The target was a thioredoxin domain-containing protein from Flavobacterium, possibly a single domain of it, and the binder was a nanobody.

Target sequence: MIKLIWLFLLFFNSALFSQEHLRVNRQAPKINITDWIANIPADKNLENKYIVLEFWATWCKVCLESLIHLNNIQEKFNLKNLYFISITDEKVHDVKRILKKVNFKSIVVSDQKKLTQIAFGNKSGNMQLPITILIDNNGVLKWVGVPSLLTEQIIQDLVANKLAPYSMYDKHN

Starting nanobody: QVQLVESGGGLVQAGGSLRLSCAASGFIPISAIPYWYRQAPGKEREWVAAIYEFLGWAEYADSVKGRFTISRDNAKNTVYLQMNSLKPEDTAVYYCYVKGPRDYWGQGTQVTVSA

Predicted starting complex, target first:
């Protein structure tokens, strides 16, 4: 067991990092979307966009409570190349039902195939929600945290290409 | 592993009432979302009701609104569907479904409403 761990460290390839947390300052995994549900943009091409990606679920109380803060941040920005995307793995009807009660300003999507959450490190479905991820316009993952850590200044630094890489989980580098 | 077991189905005359129960065999977090679904013969399974306890809110399909009430008893680890003013078109197998970090389906209970 220990010898196999040392051999994997020698390879340290991104393809073999399925057990590690998200890696900042590297190409972000592909965002797969099976369903566009609310606030759907005319341009669905995510290439060359700054992306604020929020993983959430209808059963996640903290996710829903965070919407006021996330919406207030988003309202400060009106850039065609900045997308706020809230992604779940749930059925469209379940998402639309809760949208009668809660207000998202972000683009609301689902990946019912779970490819996105798996690629972003949730292989077991036990991801602690919410998770906020910032991706720059070159597709580089710059920031990993939670909504309560997100500020207007952080988004301003992202879109100015000045955001230093950060992960709240980065005690494993 | 959580198992959901529905009970309280049966034969009832139109205009009558039934109360369905969905008992869970294991812990279900308060944030999890209980649902009722139903499936009539030859039709697709359709949503009936959901309860979002942490929002203080329940929602119903238009076809049952005002007649059915979903509720949850956390002490008994049980979800209920009170069905009043039953119609023949309410005849179906009723399924309990709980959505959380994991999804759980019950086996179903038959409700038959005679004219």
């Amino acid at each position: 067991m220990i010898k196999l761990i040392w051999l994997f460290l020698l390879f340290f390839n991104s393809a073999l990092f399925s057990q590690e947390h998200l890696r900042v300052n590297r190409q972000a995994p592909k965002i797969n979307i099976t369903d566009w549900i609310a606030n759907i943009p005319a341009d669905k091409n995510l290439e060359n966009k700054y992306i604020v990606l929020e993983f959430w679920a209808t059963w996640c109380k903290v996710c829903l409570e965070s919407l006021i803060h996330l919406n207030n941040i988003q309202e400060k920005f009106n850039l065609k190349n900045l997308y706020f995307i809230s992604i779940t793995d749930e059925k469209v009807h379940d998402v639309k039902r809760i949208l009668k009660k809660v207000n998202f300003k972000s683009i609301v999507v689902s990946d019912q195939k779970k490819l996105t959450q798996i690629a972003f490190g949730n292989k077991s479905g036990n991801m602690q929600l919410p998770i906020t991820i910032l991706i720059d316009n070159n597709g580089v993952l710059k920031w990993v945290g939670v909504p309560s850590l997100l500020t207007e200044q952080i988004i301003q630094d992202l879109v100015a290409n000045k955001l230093a890489p950060y992960s709240m989980y980065d005690k494993h580098n | 592993q959580v198992q959901l077991v529905e009970s309280g189905g049966g034969l009832v005359q139109a205009g009558g009432s039934l109360r369905l129960s969905c008992a869970a065999s294991g812990f279900i977090p308060i944030s999890a979302i209980p649902y009722w679904y139903r499936q009539a013969p030859g039709k697709e399974r359709e949503w009936v009701a959901a309860i979002y306890e942490f929002l203080g809110w329940a929602e119903y399909a238009d076809s049952v609104k005002g007649r059915f009430t979903i509720s949850r008893d956390n002490a008994k680890n049980t979800v209920y569907l009170q069905m009043n003013s039953l119609k023949p078109e309410d005849t179906a197998v009723y399924y309990c479904y709980v959505k959380g970090p994991r999804d759980y389906w019950g086996q179903g209970t038959q409700v038959t409403v005679s004219a």

The site combined target loops bearing Trp59 and Glu90 with helical residues including Lys61, Leu64, Asp94, Arg97, Ile98, Lys100 and Lys101. All three of the nanobody's binding loops (CDRs) touched Trp59, and CDR2 made most of the helical contacts. Numbering is sequential along each chain and follows no antibody scheme. Every structure and effect on binding below was computed, not measured.

## Mutant 1: Y35N/F54L/W57Q/E59Q

Y35N/F54L/W57Q/E59Q sharply reduced predicted binding relative to the starting design, which remained the current lead. In CDR1, Tyr35 had rested against target Asp94. In CDR2, Phe54 had covered target Trp59, Lys61 and Leu64, Trp57 had lain against Arg97, Ile98 and Lys101, and Glu59 had formed a salt bridge with Lys100. The mutant could not be placed reliably. Removing three aromatic rings and a charge probably cost too much contact, but no single mutation could be blamed.

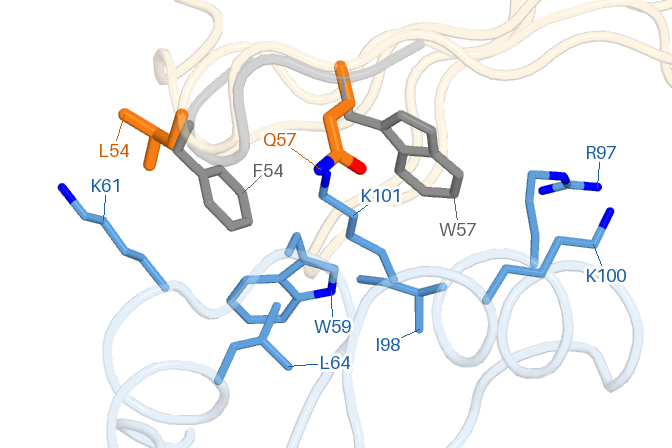
F54L and W57Q are overlaid on the earlier pose near target Trp59, Leu64 and Arg97, with old side chains gray, new ones orange and target residues blue. Each close-up shows one of several predicted models, with close polar atoms joined by dashes; the discussion ignores those that don't recur across predictions.

## Mutant 2: Y35K/G100F

With Y35K/G100F, computed binding went down steeply, and no dependable pose emerged. Lysine might have paired with target Asp94, but it removed the ring that had rested there. In CDR3, Gly100 had made a backbone hydrogen bond to target Trp59, a close approach that a bulky phenylalanine may have obstructed.

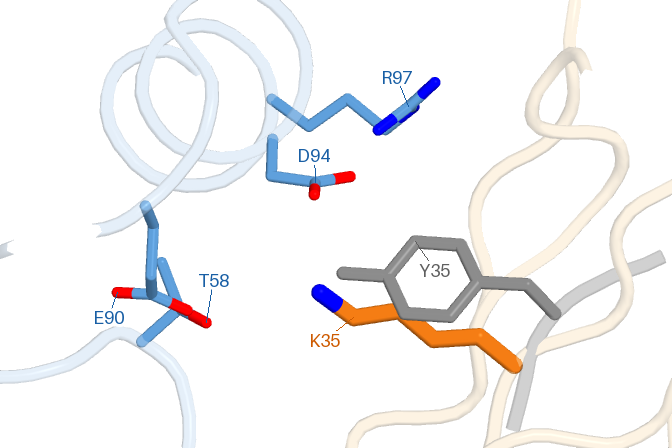
Y35K is shown with target Thr58, Glu90, Asp94 and Arg97.

## Mutant 3: I33N/F54H

I33N/F54H improved predicted binding and became the current lead. In CDR1, Asn33 kept isoleucine's contact with target Trp59 and added a hydrogen bond to Thr58. His54 gave up target Leu64 but touched Trp59, Cys60 and Lys61, and hydrogen-bonded to the Trp59 backbone.

Elsewhere, framework Tyr37 gained a hydrogen bond to target Asp94, while CDR2 Tyr52 reached Thr58 and bonded to the Asp94 backbone. Binder Glu59 and Lys99 lost contact with Arg97 and Trp59, respectively. The target loop seemed to favor partners for its polar groups, although the two mutations were not separated here.

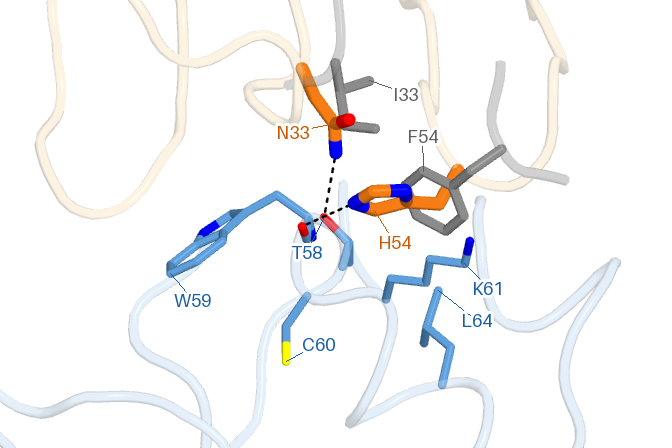
I33N and F54H appear beside target Thr58, Trp59, Cys60, Lys61 and Leu64.

## Mutant 4: I30T/P101F

Predicted affinity rose with I30T/P101F, and both mutations were carried forward. CDR1 position 30 had no consistent target contact before or after. In CDR3, Phe101 lay against target Trp59, as proline had. An aromatic ring plausibly covered the tryptophan better, but an indirect contribution from Thr30 remained possible.

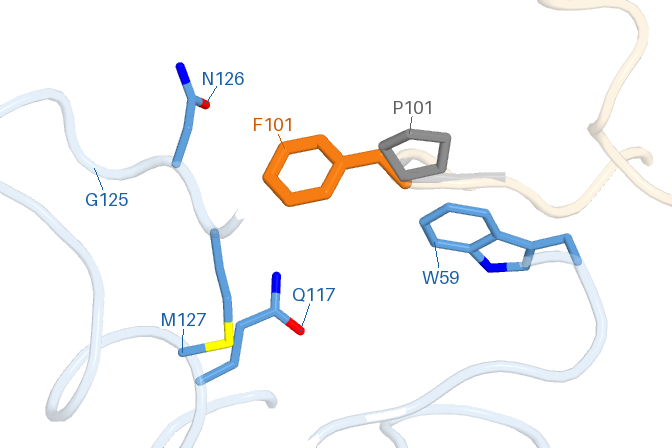
P101F is shown among target Trp59, Gln117, Asn126 and Met127.

## Mutant 5: N33V/Y35H

N33V/Y35H greatly reduced predicted binding and was dropped. Val33 still touched target Trp59, but its side chain could not hydrogen-bond to Thr58. His35 only grazed Asp94 and Arg97. Binder Tyr52 also lost its contacts with Thr58 and Arg97 and its bond to the Asp94 backbone. New interactions, including a salt bridge from binder Glu59 to target Lys101, apparently did not compensate.

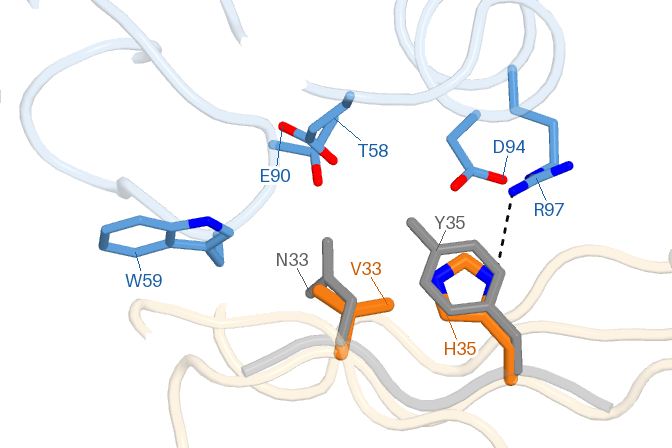
N33V and Y35H appear with target Thr58, Trp59, Asp94 and Arg97.

## Mutant 6: Y35K/F101R

For Y35K/F101R, predicted affinity fell far below that of the current lead. Flexible, positively charged side chains replaced the rings that had met target Asp94 and Trp59, and the nanobody's placement became uncertain. Lost aromatic packing was a plausible cause. Both mutants containing Y35K fared badly, though each carried a second mutation.

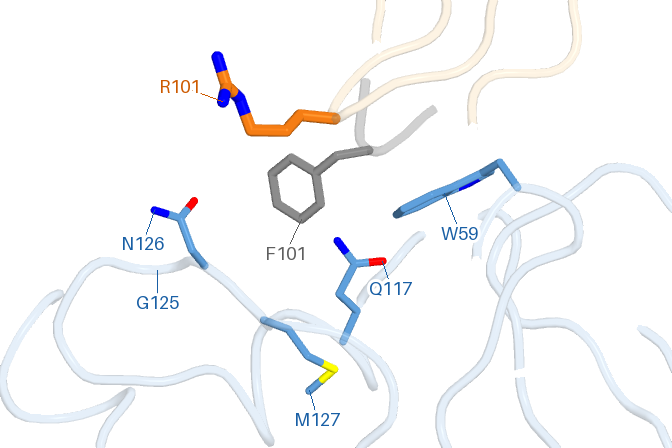
F101R is superimposed on the earlier pose beside target Trp59, Gln117 and Asn126.

## Mutant 7: L55K/G100E

Computed binding went down markedly with L55K/G100E, so neither mutation was kept. Leu55 in CDR2 had nestled among target Leu64, Ile98, Lys101 and Val102. Lysine made no lasting contact, probably because a largely hydrophobic patch bordered by a positive charge suited it poorly. Glu100 preserved the backbone hydrogen bond to target Trp59 and also leaned on that residue, but binder His54 lost its hold on Trp59 and Cys60.

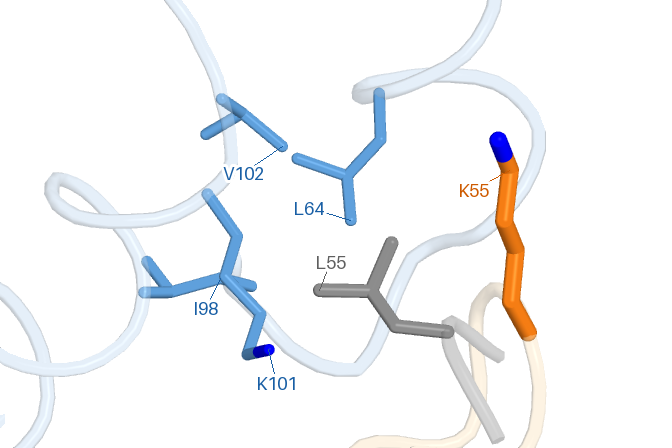
L55K is shown with target Leu64, Ile98, Lys101 and Val102.

## Mutant 8: H54Y/F101P

H54Y/F101P strongly reduced predicted binding, leaving the current lead in place. Tyr54 touched target Lys61, Leu64 and Glu65, exchanging histidine's bond to the Trp59 backbone for one to Glu65. Binder Tyr37 and Tyr52 both lost their hydrogen bonds to Asp94. Pro101 still met target Trp59. The longer ring at position 54 may have shifted the interface, though the return to proline could also have contributed.

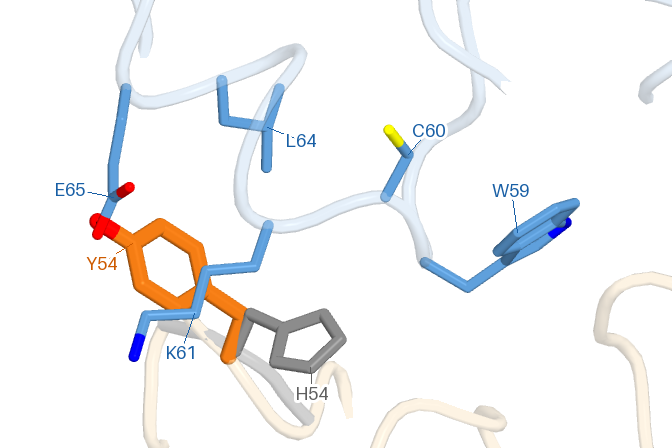
H54Y appears alongside target Trp59, Lys61, Leu64 and Glu65.

## Mutant 9: N33I

Predicted affinity fell sharply with the single reversion N33I, and Asn33 stayed. Isoleucine retained contact with target Trp59 but lost the hydrogen bond to Thr58. Binder Tyr52 lost Thr58 and its bond to the Asp94 backbone, while His54 switched its hydrogen bond from the backbone of Trp59 to that of Thr58. This isolated the value of Asn33, whose small amide probably helped align its neighbors as well.

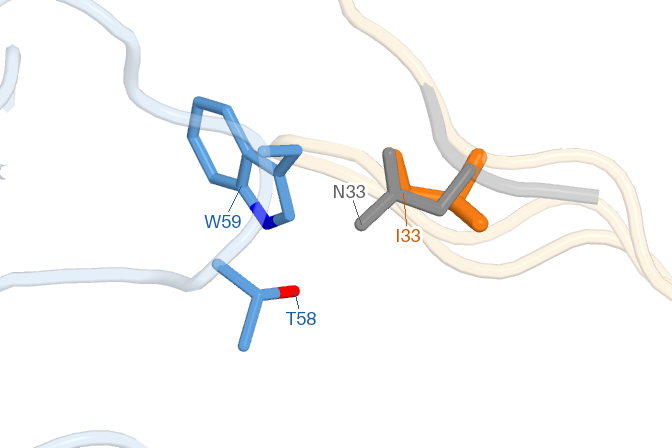
N33I is shown next to target Thr58 and Trp59.

## Mutant 10: G56N

Computed binding went up with G56N, which became the current lead. Neither glycine nor asparagine at this CDR2 position consistently touched the target, and the only gain was renewed contact between binder Glu59 and target Arg97. The contacts did not clearly explain the result, though asparagine may have steadied the loop.

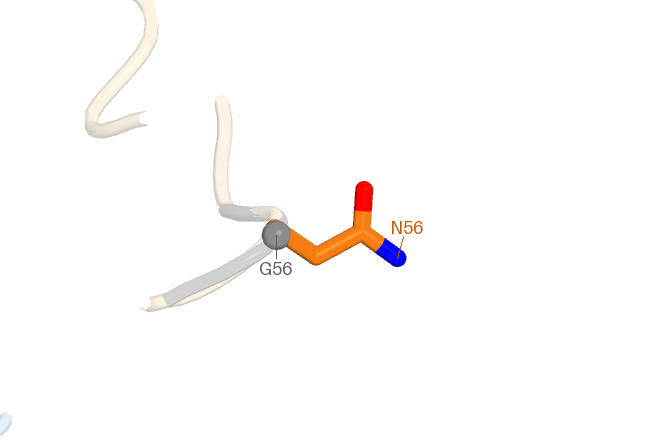
G56N is shown with no target residue near enough to be drawn.

## Mutant 11: Y52P

Y52P caused a large fall in predicted affinity and was discarded. Tyr52 had touched target Thr58, Arg97 and Ile98, with hydrogen bonds to Arg97 and the Asp94 backbone, so it linked the loop and helical parts of the site. The mutant had no reliable pose. Proline lacked both the aromatic ring and the hydroxyl, and may also have distorted CDR2.

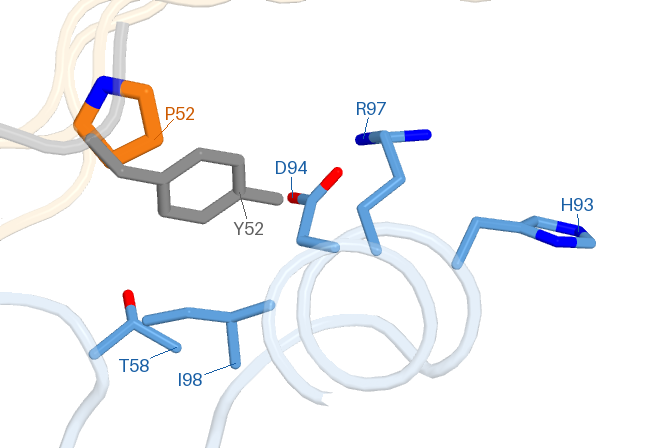
Y52P is overlaid on the earlier pose near target Thr58, Asp94, Arg97 and Ile98.

## Mutant 12: N33I/R102N

Predicted binding was much reduced by N33I/R102N, and the current lead stood. Position 33 again lost its bond to target Thr58, and Tyr52 again lost Thr58 and the Asp94 backbone. Binder Tyr97 also parted from target Lys91. In CDR3, Arg102 had only brushed target Asn126, and Asn102 made no stable contact. Given its effect alone, N33I was probably enough to explain the drop.

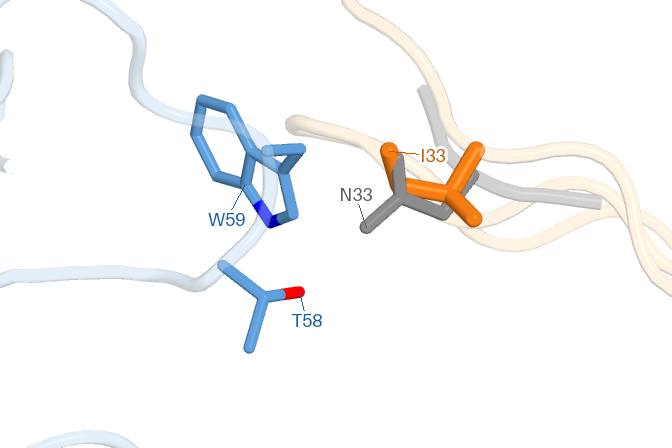
N33I appears with target Thr58 and Trp59.

## Mutant 13: W57I/R102P

W57I/R102P sent computed binding far down and was not retained. Trp57 had lain along target Arg97, Lys100 and Lys101, whose long, positively charged side chains are good partners for an indole ring. Isoleucine offered no such face, and proline may have bent CDR3. With no trustworthy pose and two mutations, the cause remained unresolved.

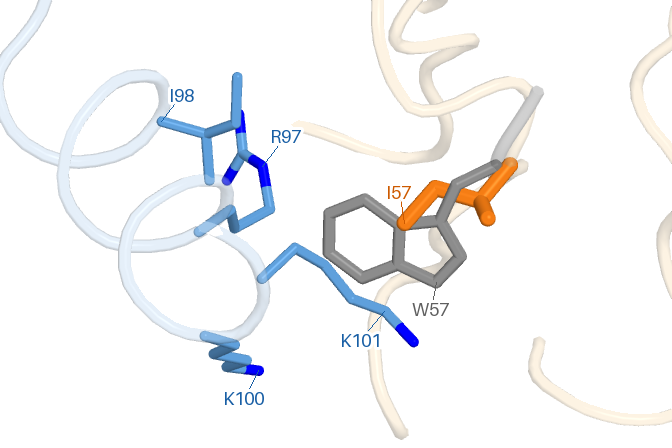
W57I is laid onto the earlier pose beside target Arg97, Ile98, Lys100 and Lys101.

## Mutant 14: Y35F/Y52I/F101Y/R102T

Predicted affinity fell steeply with Y35F/Y52I/F101Y/R102T, and all four mutations were dropped. The complex could not be modelled with confidence. Rings remained at position 35, formerly against target Asp94, and position 101, formerly against Trp59 and Asn126, while Arg102 had offered little contact to lose. Y52I was the likeliest cause because it removed a ring with two hydrogen bonds, but it was not tested alone.

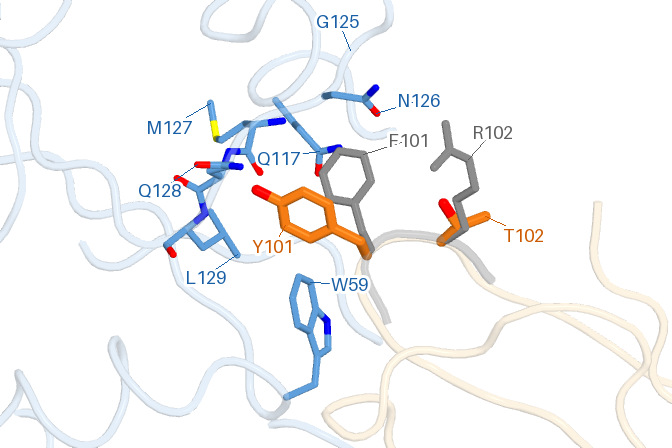
F101Y and R102T are superimposed on the earlier pose near target Trp59, Gln117, Asn126 and Leu129.

## Mutant 15: A58T/F101W/R102N/D103S

A58T/F101W/R102N/D103S improved predicted binding and was kept. Where Phe101 had touched target Trp59 and Asn126, Trp101 also reached Gln117, Met127 and Leu129 and hydrogen-bonded to Asn126. The binder's Thr58, Asn102 and Ser103 made no persistent contacts, and the salt bridge from Asp103 to target Lys114 disappeared. The broader indole probably outweighed that loss, although no mutant isolated it.

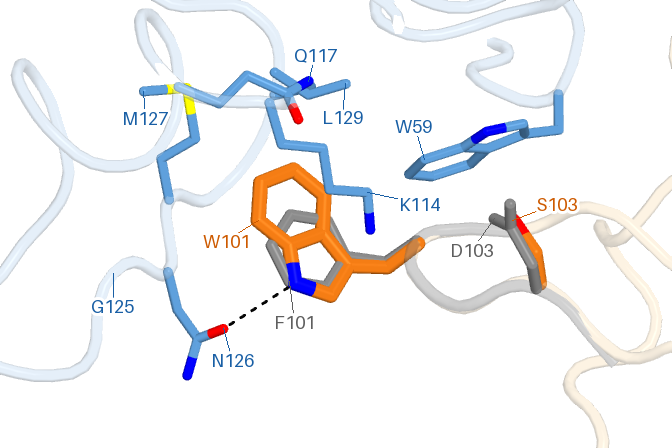
F101W and D103S are shown with target Trp59, Lys114, Gln117, Asn126, Met127 and Leu129.

## The final design and the target's preferences

Mutant 15 was the best overall, with a confidently modelled interface and predicted binding far above the start. It carried I30T/I33N/F54H/G56N/A58T/P101W/R102N/D103S.

Final nanobody: QVQLVESGGGLVQAGGSLRLSCAASGFIPTSANPYWYRQAPGKEREWVAAIYEHLNWTEYADSVKGRFTISRDNAKNTVYLQMNSLKPEDTAVYYCYVKGWNSYWGQGTQVTVSA

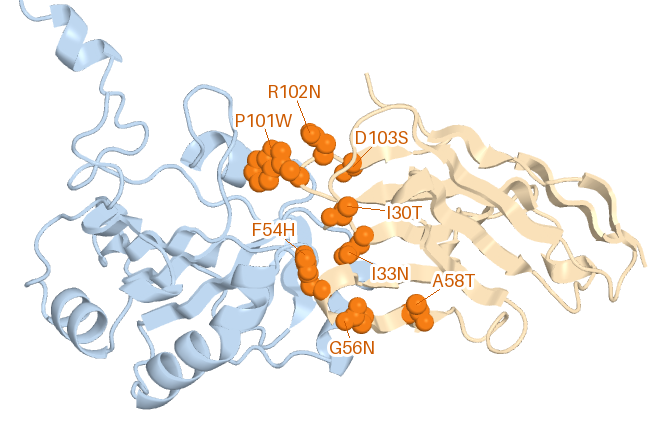
The final complex is shown with the target pale blue, the binder pale orange and side chains that differ from the start as orange spheres.

Around target Thr58 and Trp59, the predictions favored packing combined with well-placed hydrogen bonds: a small amide at binder position 33, histidine at 54, a backbone bond from 100 and a large aromatic residue at 101. Along the helices, they favored tyrosines at 35, 37 and 52 around target Asp94, a hydrophobic Leu55 against Leu64 and Ile98, and Trp57 against Arg97 and Lys101.

Single mutations supported Asn33, Tyr52 and the noncontacting Asn56, while the other preferences rested on combined mutations or modelled contacts. The predictions argued against an aliphatic residue at 33 or the loss of Tyr52 and, less directly, against replacing Tyr35 or Trp57 or putting a positive charge at 55 or 101.